# Nanobody substitutions against NADH dehydrogenase assembly factor 3

A surface that mixes hydrocarbon side chains with amides, acids and exposed backbone poses a double problem: a binder has to cover the greasy parts without leaving buried polar groups unpaired. This site on NADH dehydrogenase [ubiquinone] 1 alpha subcomplex assembly factor 3 presented such a mixture across strands, loops and a helix. The binder was a nanobody (VHH). Every structure and change in binding described here was computed, and none was measured.

Target sequence: MQKEQHSEAVIYSYSPQGFNIDGNRVIGPCAVIPPAILQWNVGSFTDITIESLALFYMLEPRIEMLVLGTGGRVERIDAEAIAFLRKKGIAVEVQDTANACATFNFLSSERRIVAAGLIPPPISTALE

Starting nanobody: EVQLVESGGGVVQPGGSLRLSCAASGFTISSYALAWYRQAAGIERELIASILQGGWKLYVDSVKGRFTISRDNSENTMYLQMNSLRAEDTGLYYCARFKLLFSRPDYWGQGTLVTVSS

Predicted complex (target, then binder):
């Protein structure tokens, strides 16, 4: 077993158009599986389903935690989807996107095996 | 110039093994998501396995446990180890590169043929 290089990703900023992750401009909803940054075909929190979460639970090795950012405010996610991930051994945190970015950055800096699914917040979000 | 060149295809009996190679030039493979696609006759190409930046791997259910994707950054080459091959694995195998995974690939190889015959 070699010492794994720490794969860190830092979300520097967010806007209605997307994210700045590690100096990369990412347009639209994205999945962050450090150091990978992926397009995520999820336009709103209602599109978060077992199917749209497949890229997170199909990963090898398994992630420990998934942080979901639902946009300008925290939104309720399909309970079956949450239960499914938990049965796969994946902890799920659902937050508004601003808080999800902060939570992800913290967990990633603690070297946790964490991924994020992020929906850009609306333009009316003045807090960040 | 970005190029992807597959090799290692051939004819094999059911239950057999093959190792496919995808030699990349014009870019560093560790900086991109790469994938293997399979195309059976008369069917659209289907994603079967992917390797992300950082070494994360994805497999579709039909190949999980039988196929292993990997890469050798020093040789700038991606591999697909195929074990326990079945007749339905017959097809053209392509490697592909993505800017963003699950978007349209921006480069494809020419394909290498795998035939599993009894």

Residues are numbered sequentially along each chain, not by an antibody scheme. All substitutions were in the nanobody, and each variant was built on and compared with the baseline, the best design up to that point.

## 1. Q53L

With Q53L in CDR2, computed binding went down. The glutamine had rested against target A36, whereas the leucine variant could not be placed with confidence. A polar amide may suit this spot better than branched hydrocarbon. The starting design remained the baseline.

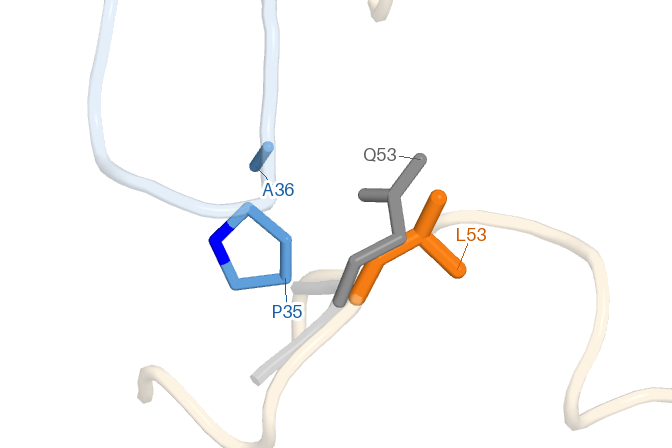
Q53L near target P35 and A36, with the old side chain in gray, the new one in orange and target residues in blue. The close-ups each come from a single predicted structure, whose polar contacts are dashed; the discussion ignores those that don't recur across predictions.

## 2. G54A

The CDR2 variant G54A was predicted to bind far more weakly and was dropped. Glycine had only grazed target P35, and alanine left no reliable binding geometry. So large an effect from a methyl group suggested either very little room or a backbone conformation that favors glycine.

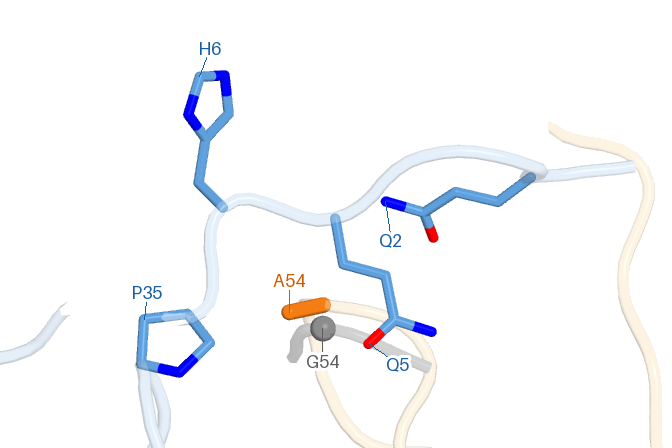
G54A with target Q2, Q5, H6 and P35.

## 3. L100Q

L100Q, in CDR3, left computed binding essentially unchanged. Leucine had lain against target Q39, while glutamine made only glancing contact with target I37 and L38. The leucine's packing therefore seemed to contribute little. The baseline kept L100.

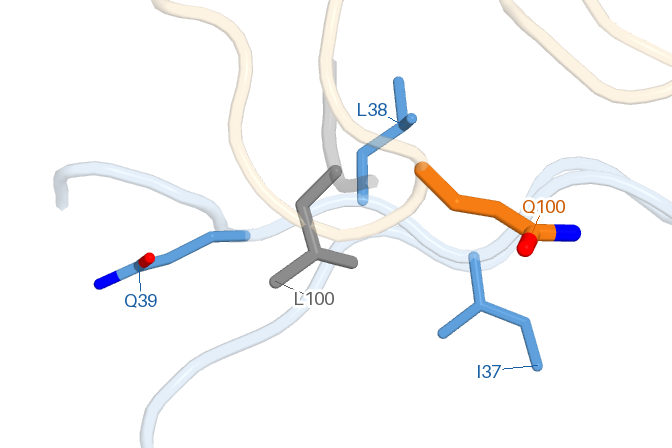
L100Q beside target I37, L38 and Q39.

## 4. Q53Y

Q53Y sent computed binding sharply down and was not kept. In place of glutamine's contact with target A36, there was no dependable model of the complex. Like leucine, tyrosine is more hydrophobic than glutamine, and its rigid ring may have been harder still to accommodate.

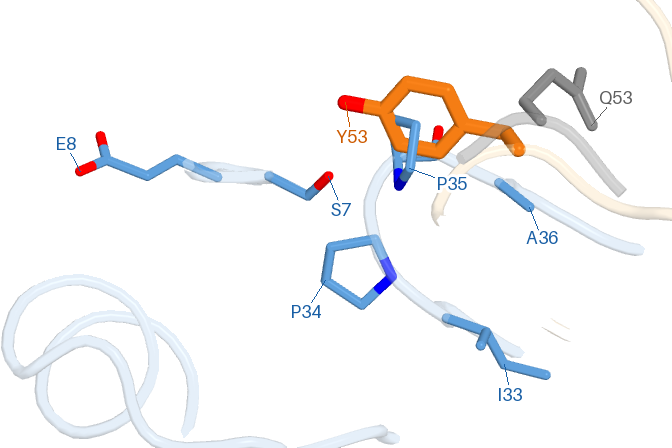
Q53Y laid onto the earlier design's pose, with target S7, E8 and I33 through A36.

## 5. L101Y

The CDR3 variant L101Y was predicted to bind far more tightly. Leucine had contacted target L38. Tyrosine instead lay against target N24 and I37, hydrogen-bonded to that asparagine, and paired its backbone with that of target Q39. Nanobody S103 also gained a hydrogen bond to the target Q39 backbone.

A flat ring can cover both an amide and an aliphatic side chain, which may have helped seat CDR3 along the target strand. This variant became the baseline.

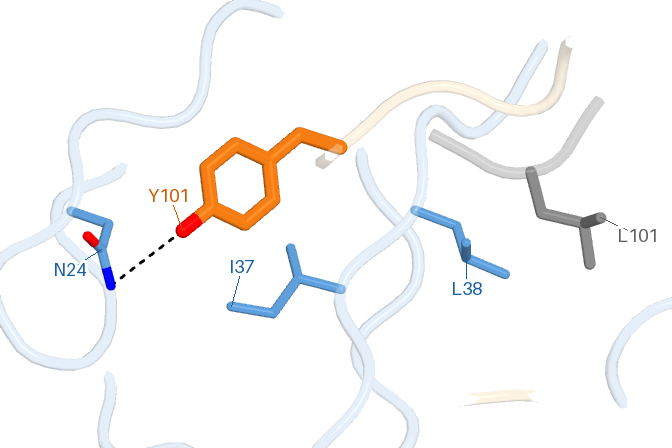
L101Y with target N24, I37 and L38, the old binder laid onto the new pose.

## 6. G55L

Computed binding fell steeply with G55L in CDR2, so G55 stayed. The glycine backbone had hydrogen-bonded to target Q2. Leucine lost that bond and merely brushed target Q5 and E60. Its bulk probably disturbed the loop without finding a hydrophobic surface in return.

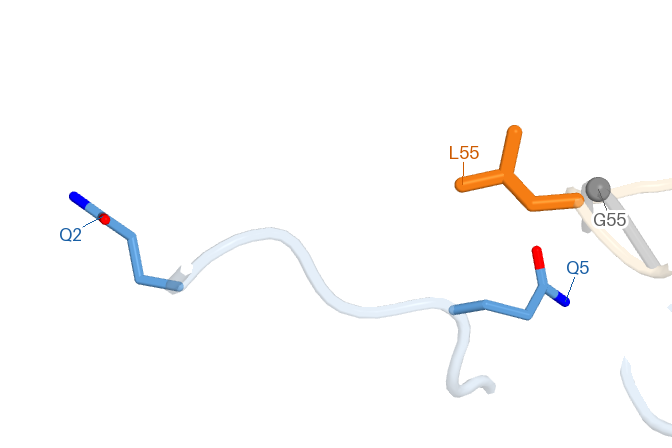
G55L near target Q2 and Q5.

## 7. Y101F and S103L

Together, Y101F and S103L in CDR3 raised computed binding. Phenylalanine gave up the hydrogen bond to target N24, but kept the packing against target N24 and I37 and the backbone bond to target Q39. At nanobody position 103, serine's hydrogen bond was exchanged for leucine's contact with target L38, which nanobody L52 no longer touched.

Leucine against leucine is a natural hydrophobic match, and the tyrosine hydroxyl appeared dispensable, but neither substitution was tested alone. Both entered the baseline.

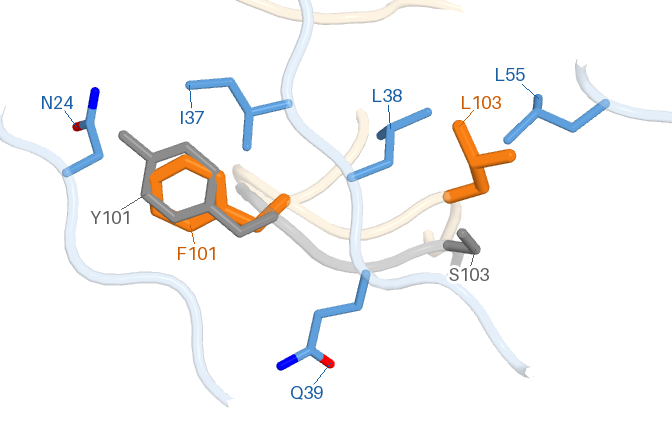
Y101F and S103L with target N24, I37, L38, Q39 and L55.

## 8. F101G

F101G was predicted to bind much more weakly and was set aside. The backbone hydrogen bond to target Q39 survived, but the packing against target N24 and I37 vanished with the ring. Backbone pairing alone was apparently not enough, and glycine may also have loosened the loop.

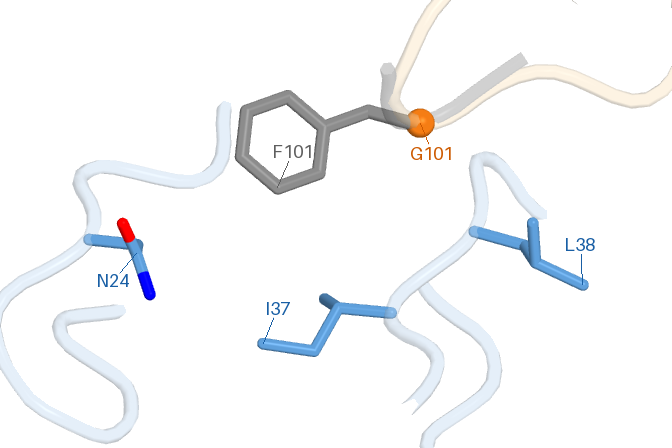
F101G beside target N24, I37 and L38.

## 9. W56Y

After W56Y in CDR2, computed binding went down. Tryptophan had nestled among target I33, L59, P61, I63 and I113 and hydrogen-bonded to the backbone of target P34. Tyrosine kept most of this packing but lost target I113 and the P34 bond, instead touching and hydrogen-bonding to target H6. Nanobody L52 shifted from target A36 to I33.

The larger indole probably filled this hydrophobic patch better while offering its NH to the target backbone. W56 was retained.

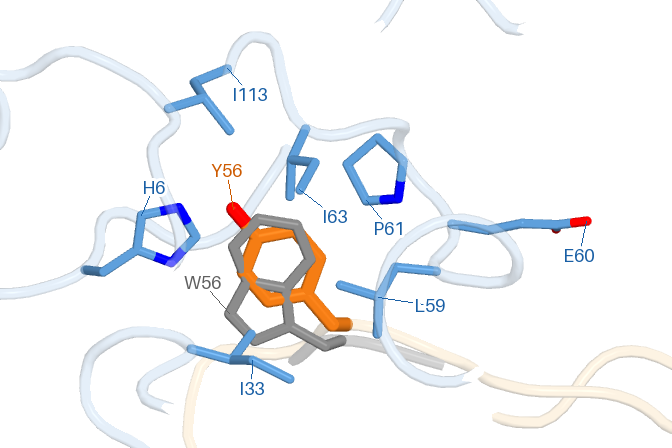
W56Y among target H6, I33, L59, E60, P61, I63 and I113.

## 10. G54K

G54K brought a large drop in computed binding and was discarded. Glycine had lightly touched target E4 and P35, and the lysine variant had no trustworthy placement. Any attraction to the acidic target E4 seemingly could not offset the cost of adding a side chain.

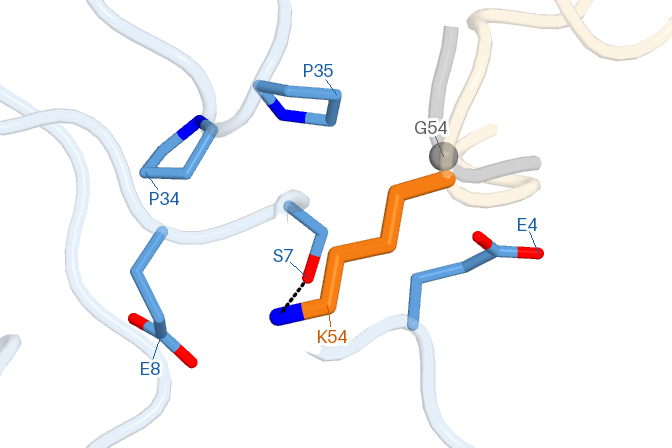
G54K with target E4, S7, E8, P34 and P35.

## 11. Q53L and K57I

The variant carrying Q53L and K57I, both in CDR2, was predicted to bind far more weakly. In the baseline, Q53 had lain against target P35 and A36, and the K57 backbone had bonded to that of target E60. No convincing complex emerged for the variant. Q53L had been unfavorable alone on an earlier baseline, but the share due to K57I could not be separated. Neither was kept.

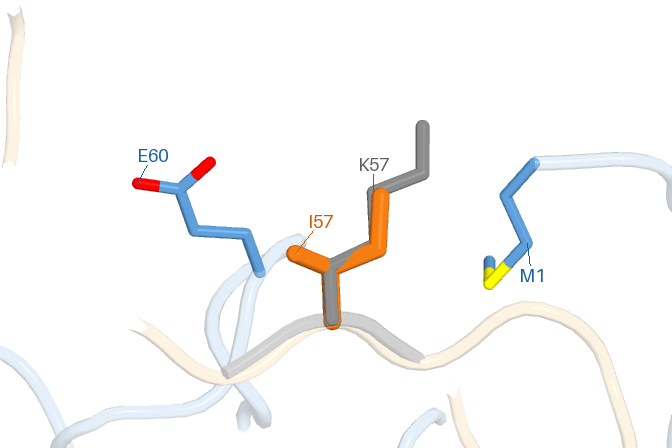
K57I with target M1 and E60.

## 12. F101E

Computed binding went far down with F101E, and the baseline stood. Glutamate lost both the packing against target N24 and I37 and the backbone bond to target Q39, which it now only skimmed. A carboxylate is costly to strip of water, probably making it a poor replacement for a ring on this partly hydrophobic surface.

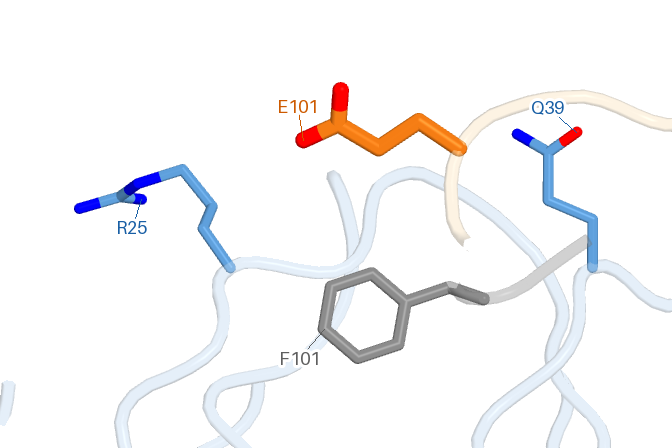
F101E with target R25 and Q39, the old binder laid onto the new pose.

## 13. F102T

With F102T in CDR3, the nanobody was predicted to bind more tightly. Phenylalanine had leaned on target Q39, whereas threonine made only faint contact with target L38 and Q39. These contacts did not explain the gain. One possibility was that β-branched threonine favored an extended backbone between nanobody F101 and L103. The substitution joined the baseline.

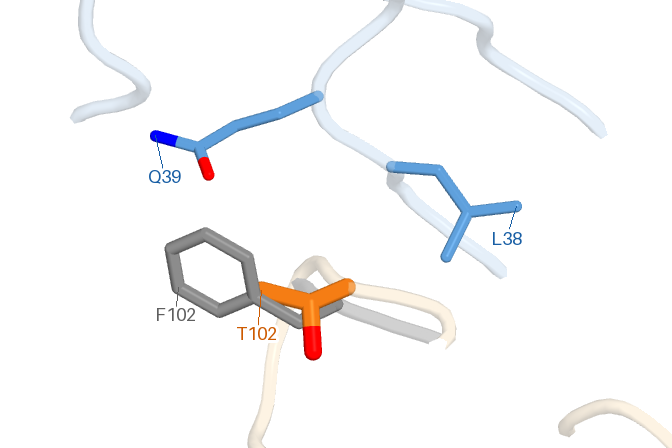
F102T beside target L38 and Q39.

## 14. F101L

F101L, which restored the starting residue, lowered computed binding greatly. Leucine held on to target I37 and the backbone bond with target Q39 but no longer covered target N24. Hydrophobicity alone thus seemed insufficient without the reach and flat face of a ring. F101 stayed.

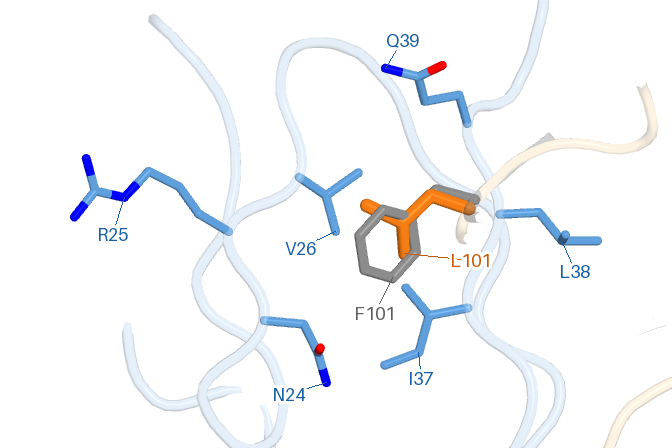
F101L with target N24 through V26 and I37 through Q39.

## 15. W56F and K57I

Combining W56F with K57I made computed binding go down. Phenylalanine preserved tryptophan's hydrophobic contacts but lost target H6 and the hydrogen bond to the target P34 backbone. Isoleucine kept the backbone bond to target E60. Elsewhere, nanobody L52 gained contact with target I33, and nanobody K64 formed a salt bridge with target E60.

The missing indole hydrogen bond was a plausible cause, since W56Y also lacked it, although K57I may have contributed. The pair was not carried forward.

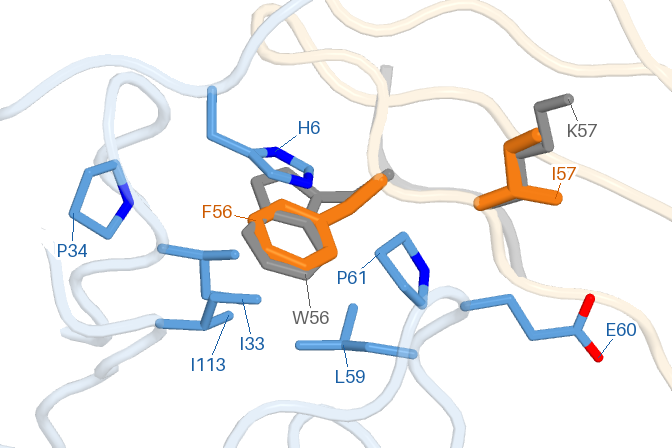
W56F and K57I among target H6, I33, P34, L59, E60, P61 and I113.

## 16. G54Y

The G54Y variant was predicted to bind much more weakly and was not adopted. Glycine had sat just within reach of target E4, Q5, H6 and P35. Tyrosine pressed against that proline, while nanobody L52 and Q53 lost target A36 and nanobody W56 lost target H6.

New contacts did not compensate: nanobody W56 met target E60, nanobody L58 met target L55, and nanobody Y59 paired backbones with target M58. The ring appeared to have pushed CDR2 into a different seat.

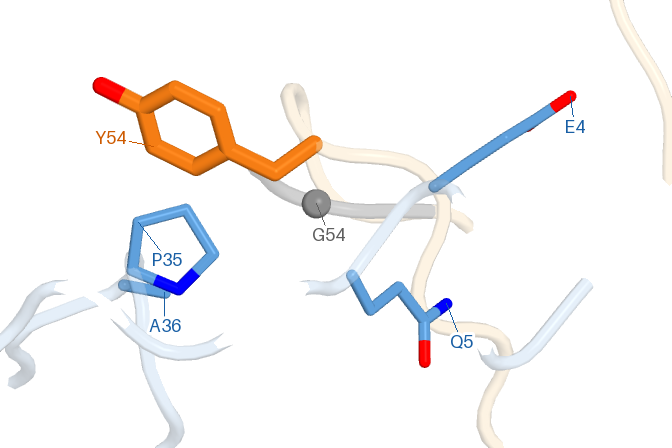
G54Y near target E4, Q5, P35 and A36.

## 17. G54D and K57N

G54D with K57N drove computed binding steeply down. Aspartate lay against target P35, which glycine had only grazed, and asparagine kept the backbone bond to target E60. Nanobody L52 and Q53 again lost target A36, and nanobody F101 lost target N24. The W56 and Y59 contacts gained with G54Y reappeared, along with a salt bridge from nanobody D61 to target K88.

This resemblance pointed to position 54, although the two substitutions were not separated. Neither was kept.

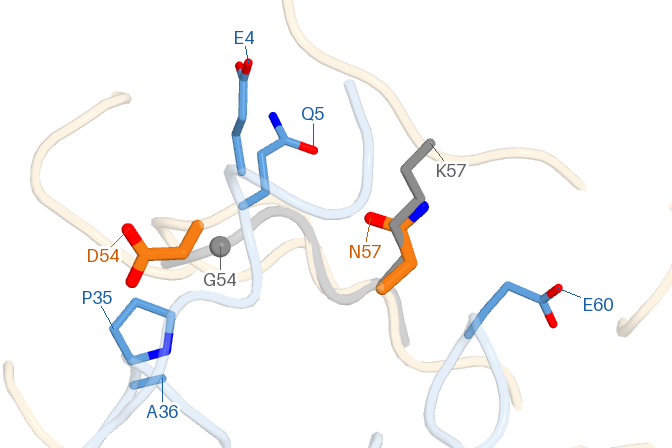
G54D and K57N with target E4, Q5, P35, A36 and E60.

## The resulting design

The best design was variant 13, which differed from the start by L101F, F102T and S103L. It was predicted to bind far more tightly than the starting nanobody, and its interface was modelled with confidence.

Final nanobody: EVQLVESGGGVVQPGGSLRLSCAASGFTISSYALAWYRQAAGIERELIASILQGGWKLYVDSVKGRFTISRDNSENTMYLQMNSLRAEDTGLYYCARFKLFTLRPDYWGQGTLVTVSS

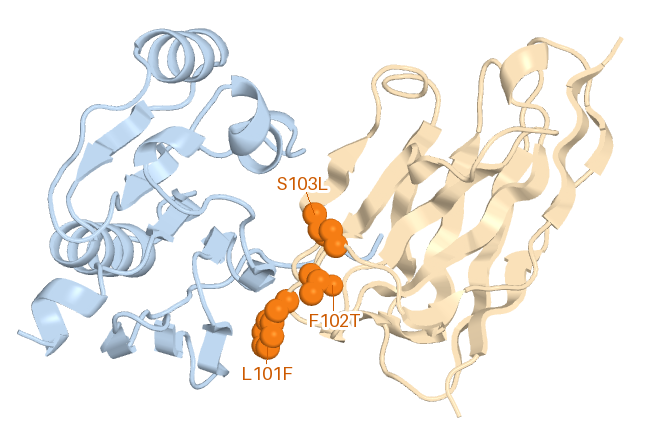
The whole final complex, with the target in pale blue, the nanobody in pale orange and the side chains changed by L101F, F102T and S103L as orange spheres.

## What this target wants from a binder

The predictions favored aromatic anchors in both CDR2 and CDR3. Tryptophan was preferred at nanobody position 56, where it covered target I33, L59, P61, I63 and I113 and bonded to the target P34 backbone. At position 101, phenylalanine or tyrosine spanned target N24 and I37. Backbone hydrogen bonds accompanied these anchors, from nanobody K57 to target E60 and from nanobody F101 to target Q39.

Around them, the models favored glutamine at 53, glycine at 54 and 55, threonine over phenylalanine at 102 and, jointly with F101, leucine at 103 against target L38. Position 100 accepted leucine or glutamine. Nanobody L52, L58 and Y59 added packing, and framework R71 and N73 made polar contacts with target E4, but none of these was varied.

The predictions argued against giving either glycine a side chain, putting leucine or tyrosine at 53, shrinking the ring at 56, or removing the ring at 101. Extra hydrogen bonds or salt bridges elsewhere did not rescue computed binding when the anchors lost their contacts.